Mutating a nanobody against a Gilvimarinus ATP-binding protein

The target is an ATP-binding protein from Gilvimarinus: MQYRLYRPRELDDLSARLAALVEAGELPEALVSDIMVIVDELLSNLLKYGGGSFLNIELQRENETIELLCRDDGSPFNPLKNERPNLDLPIEQREIGGLGIELILTLTARQHYWREREYNRLLLTLPIPQ

The starting nanobody, numbered sequentially along its chain, is: QVQLVESGGGSVQAGGSLRLSCAASGSISSIDNSGWYRQAPGKQRELVAAITSRGYTFYADFVKGRFTISRDNAKNTVYLQMNSLKPEDTAVYYCKADVESLERGPEAYYYWGQGTQVTVSS

Predicted complex (target, then binder):
Amino acid sequence: MQYRLYRPRELDDLSARLAALVEAGELPEALVSDIMVIVDELLSNLLKYGGGSFLNIELQRENETIELLCRDDGSPFNPLKNERPNLDLPIEQREIGGLGIELILTLTARQHYWREREYNRLLLTLPIPQ
Amino acid sequence: QVQLVESGGGSVQAGGSLRLSCAASGSISSIDNSGWYRQAPGKQRELVAAITSRGYTFYADFVKGRFTISRDNAKNTVYLQMNSLKPEDTAVYYCKADVESLERGPEAYYYWGQGTQVTVSS
């Protein structure tokens, strides 16, 4: 499944699409809220700080995992390192919010960030509960 | 300055309920993510529950449907309803929130509350 988000209201549509995958037996119901937490965080960061216009997500089911592939057109930003640009601020950025990254790390077994020329890419692996 | 103040802690018998509140005060534009952590003596602080700005929730496995996190944006307050309490839930509970301050620009900064003691007796 692929889906593109431009603004927060599309999170409701994403939620409905995930529910349809659950009904089709393609997504464990327990992962719906986990995916929504992750995507809400990624989209919020993109729109607030990243200067991008869209977040594209793709879900792929493997044997024991759901792979969530994210791509955005924002400025280079690795959400796993809490290294947001701190333009024109004299103060140390250590106090910038980190609960979102903590949730991403808690909800996923593996995380891989890379930057393509125009895009941030993030691959997140969610274990399927027994 | 932004400040988080927890309340609602106390002592209760096993099987009982408590409702924790975390009120944010100061020059606040909005609250982003928020959550509750706990720390028992001799243990590391651990995430209990979290809620996004849009209301999507996370719960640790040890909660097992006994706790509910919620938020009231009009009051800048986050709640943790704790039901079916067990002695192992005894800990200091801390609120953490990412807050956009009116004074520090559009970026959200994280804050911790002072903690509130929850004691569950058998």

All structures and effects on binding are computed rather than measured, and may be mistaken.

The first nanobody mutant, T57L with K96R, leaves predicted binding essentially unchanged. L57 makes a backbone hydrogen bond to target S33, while R96 keeps the salt bridge to target E102 and adds packing against L99. Either positive side chain seems adequate, and neither mutation is kept.

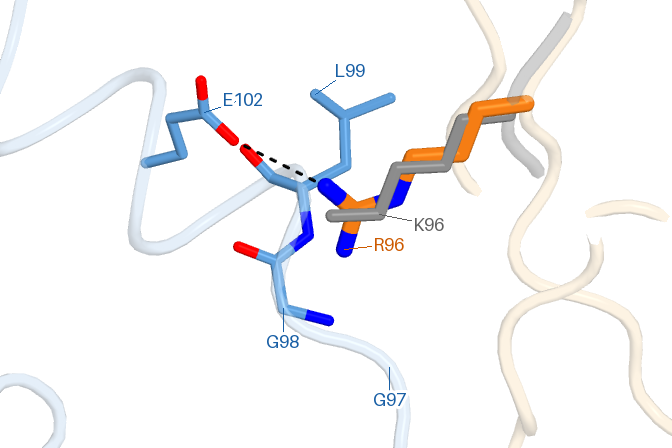
K96R beside target G97, G98, L99 and E102, with the old side chain gray, the new one orange and target residues blue. The close-ups each come from a single predicted structure, whose polar contacts are dashed; the text follows the consensus of the predictions, so the two can differ.

T52G with Y56N ranks far worse and yields no reliable model of the complex. In the baseline, T52 hydrogen-bonds to target D40 and touches V37, while Y56 rests against target L11, M36, V37 and D40. Shrinking both side chains probably strips away an anchoring surface.

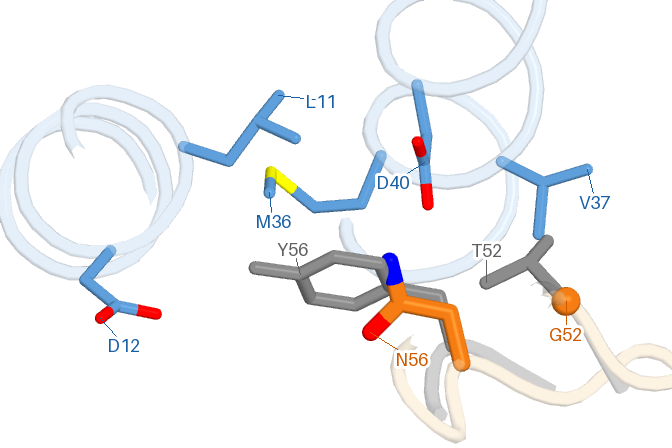
T52G and Y56N with target L11, M36, V37 and D40.

N33D with F58Y improves predicted binding and becomes the baseline. D33 still contacts target L99 and trades a hydrogen bond to E41 for one to the G100 backbone, although its charge now lies near the likewise negative E41. Y58 preserves the aromatic packing against target L103, T106 and L107. Either mutation could account for the gain.

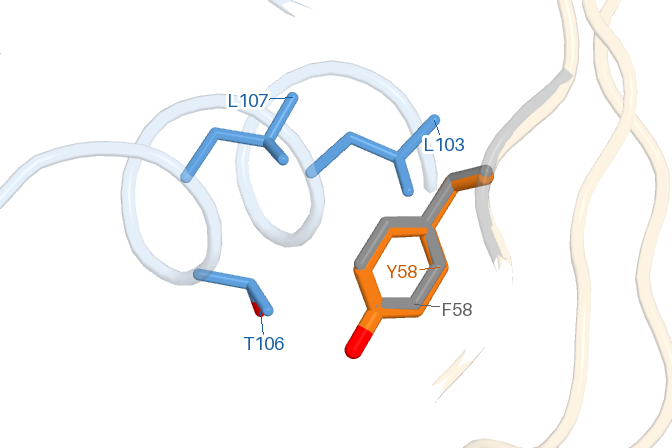
F58Y with target L103, T106 and L107.

R54H comes out ahead in the prediction and is carried forward. Arginine forms a salt bridge with target D40 and a hydrogen bond to S44. Histidine instead hydrogen-bonds to D40 through both backbone and side chain, and adds target L11 to its packing against P8 and D40. Binder Y56 also gains a hydrogen bond to target D12. A compact polar ring apparently suits this site better than a long, charged chain.

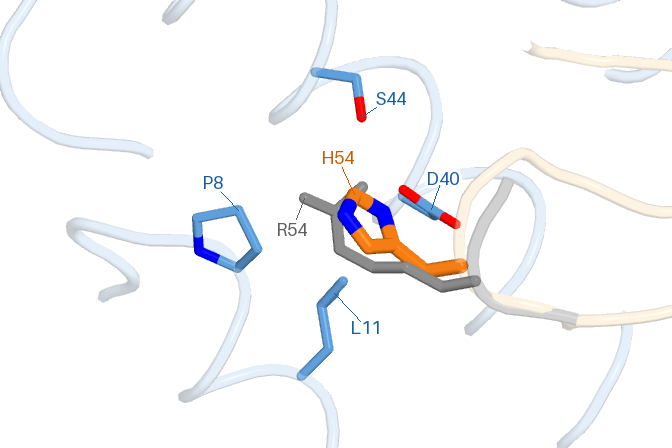
R54H with target P8, L11, D40 and S44.

The predicted effect of D33T is neutral, so D33 stays. Threonine replaces the like-charge pairing with a hydrogen bond to target E41, but only packs against G100 rather than bonding to its backbone. These changes may cancel.

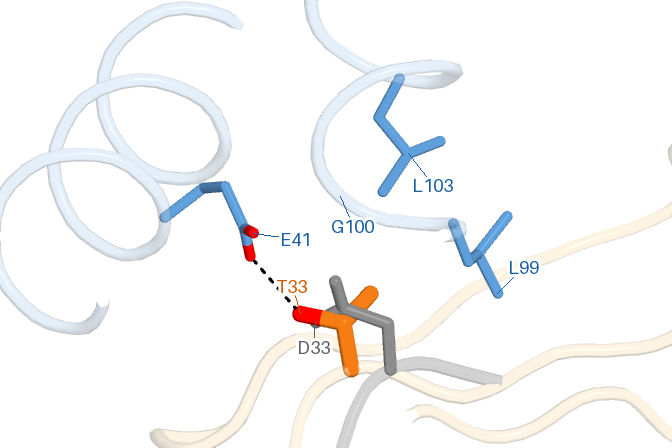
D33T with target E41, L99, G100 and L103.

Combining G35P, H54E, Y109F and Y110E greatly reduces predicted binding, and no dependable bound arrangement emerges. Glutamate at 54 would face the acidic target D40, proline could distort the backbone near target L99, and E110 removes a ring that lay against target E95 and G97. Their individual costs cannot be separated.

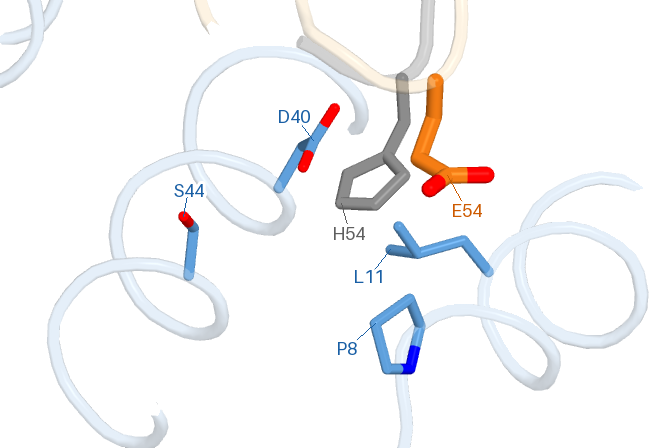
H54E with target P8, L11, D40 and S44.

S34A with Y58P falls far behind in the prediction. Position 34 remains at the fringe of target L99. P58 touches target V37 and L103 but gives up T106 and L107, and binder Y56 loses its bond to target D12. Losing the aromatic ring, or constraining the backbone, is the likelier cause.

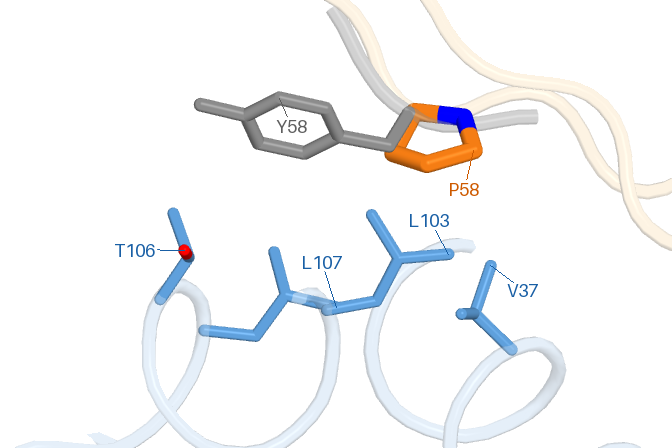
Y58P with target V37, L103, T106 and L107.

For G35Y with R104Y, the predicted effect is strongly negative. Neither residue at 104 holds a stable target contact here. Y35 reaches target L103, but binder D33 loses its contacts with target L99 and G100, and Y56 its bond to target D12. The added bulk may displace its neighbours.

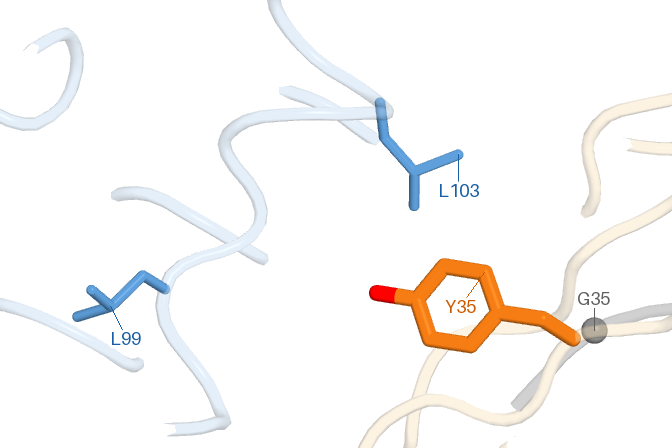
G35Y with target L99 and L103.

Y109I ranks about level with the baseline and is not retained. The side chain moves from target I96 to N86. Binder R104 gains a salt bridge to target D88, while binder D98 and A108 lose contacts with target G97, suggesting an even exchange within the CDR3 loop.

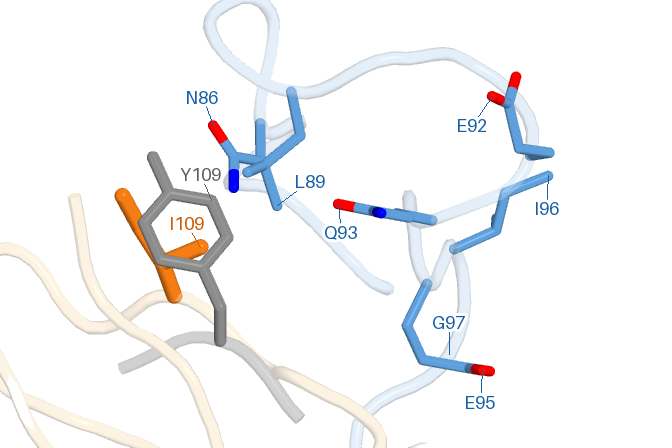
Y109I with target N86, I96 and G97.

With S53K, predicted binding is about the same, and serine stays. Serine only grazes target D40 and S44, and lysine merely grazes D40, forming no salt bridge. A nearby opposite charge seems insufficient by itself.

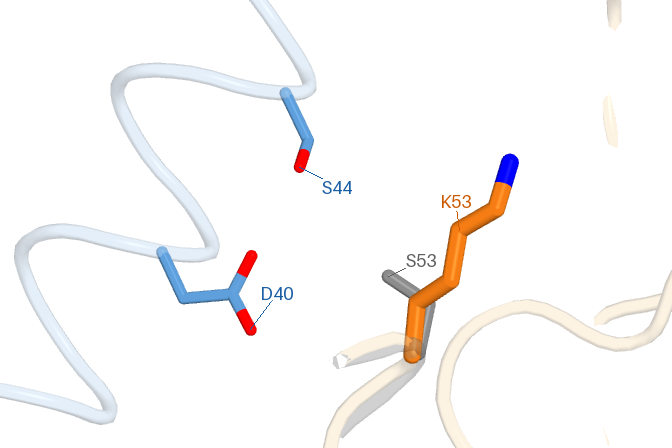
S53K with target D40 and S44.

The mutant carrying D32E, G35V, T57L and P106R ranks much worse. Position 32 loses its salt bridge to target K48, and V35 presses against target L99 as binder D33 loses its bond to target G100. Positions 57 and 106 remain peripheral, so the broken bridge and crowding at 35 are the more plausible causes.

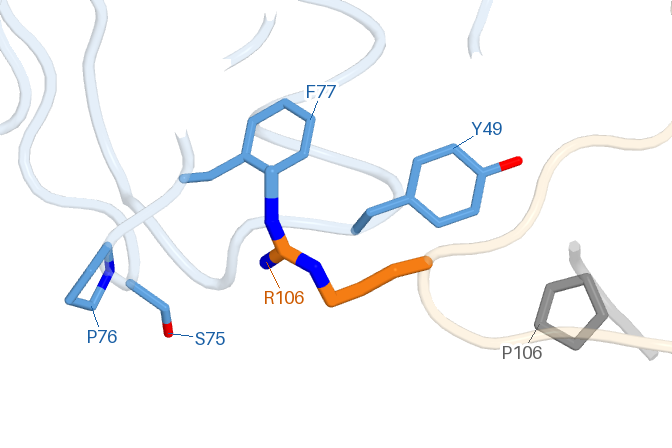
P106R with target Y49, S75, P76 and F77, the old binder overlaid on the new pose.

H54R with D98L sharply reduces predicted binding. Arginine forms a salt bridge to target D12 but lacks histidine's hydrogen bonds to D40, and L98 loses aspartate's contact with target G97. The nanobody shifts, and its D33 lets go of target L99 and G100. Arginine has already ranked below histidine, and leucine may compound that cost.

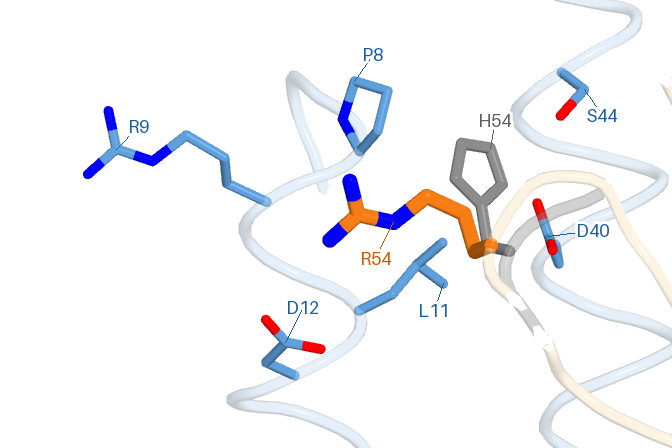
H54R with target P8, L11, D12 and D40.

Y56T with E100Q comes out behind in the prediction. T56 hydrogen-bonds to target D40 and still touches M36 and V37, but no longer reaches L11 or D12. Q100 gives up the salt bridge to target K48. Either loss could contribute.

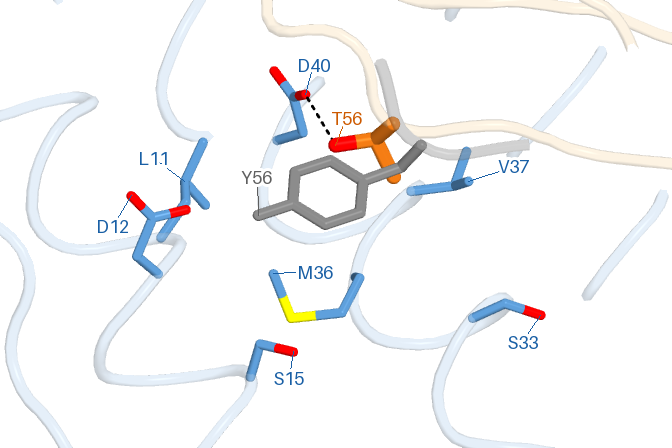
Y56T with target L11, D12, M36, V37 and D40.

Together, S34R, E100N, Y109H and Y110S have a positive predicted effect and form the new baseline. The nanobody repositions, and N100 exchanges the salt bridge with target K48 for a hydrogen bond to N45, plus packing and a backbone hydrogen bond with Y49. Binder D32 also bonds to target Y49, and framework L47 meets target L99 and E102. Positions 109 and 110 release target E95, I96 and G97, while R34 stays marginal. The gain may reflect the whole rearrangement, since no mutation is isolated.

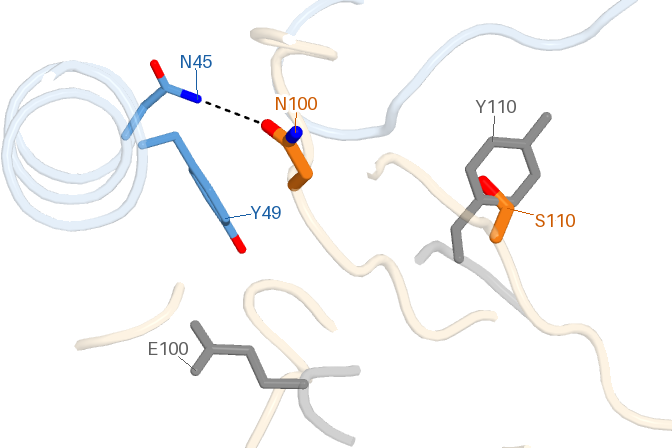
E100N and Y110S with target N45 and Y49, the old binder overlaid on the new pose.

T57S leaves predicted binding effectively unchanged and is not adopted. Both side chains only skim target S33 and V37, so threonine's methyl group appears to matter little.

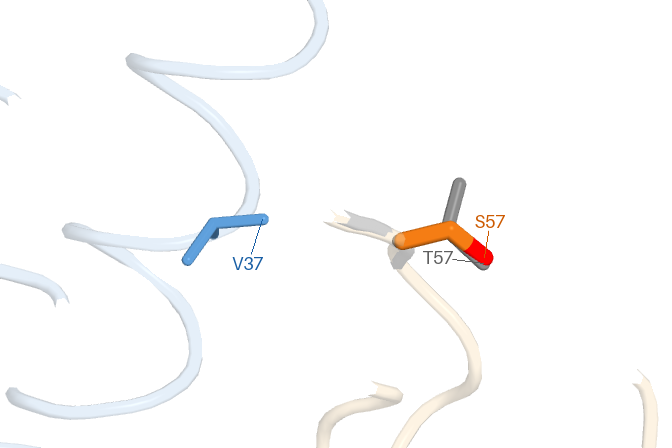
T57S with target V37.

The best design carries N33D, S34R, R54H, F58Y, E100N, Y109H and Y110S, and ranks far better than the start, with a confidently modelled interface. Its sequence is: QVQLVESGGGSVQAGGSLRLSCAASGSISSIDDRGWYRQAPGKQRELVAAITSHGYTYYADFVKGRFTISRDNAKNTVYLQMNSLKPEDTAVYYCKADVNSLERGPEAHSYWGQGTQVTVSS

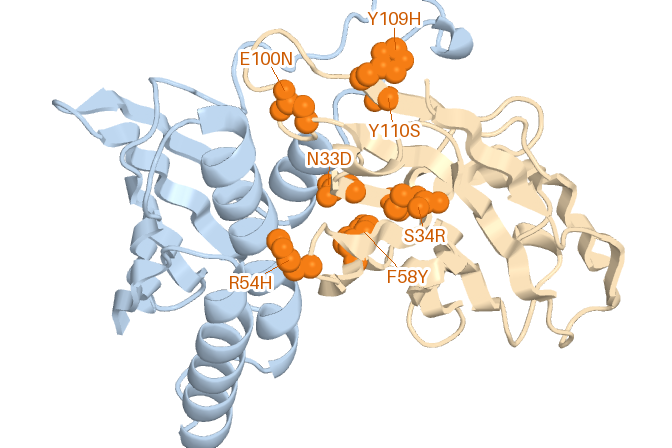
The final complex, with the target pale blue, the binder pale orange and side chains that differ from the start as orange spheres.

The predictions favor a binder that surrounds target D40 with hydrogen-bonding groups and covers the neighbouring hydrophobic surfaces with rings. In CDR2, this means a small polar T52, histidine rather than arginine at 54, a tyrosine at 56 long enough to reach target L11 and D12, and an aromatic residue at 58 over target L103, T106 and L107. Binder D32 pairs with target K48, aspartate or threonine serves at 33, and framework Y37 and L47 meet target E102.

In the best model, CDR3 supplies short polar side chains, D98 for the target L99 backbone and N100 for target N45 and Y49. Its unmutated residues 101 to 104 also engage, with the hydrophobic L102 against target L42, F77, P79 and I101, and R104 along target N45 and Y49, although no mutant tests these contacts in that arrangement. Binder positions 53, 57 and 109 tolerate the single mutations tried.

The changes to avoid are inferred from combined mutations, and so are less certain. The predictions disfavor shrinking binder residues 52 and 56, proline at 58, an acid at 54, a longer acid at 32 and leucine at 98. They favor keeping glycine at 35, where every replacement tried belongs to a mutant that ranks far worse.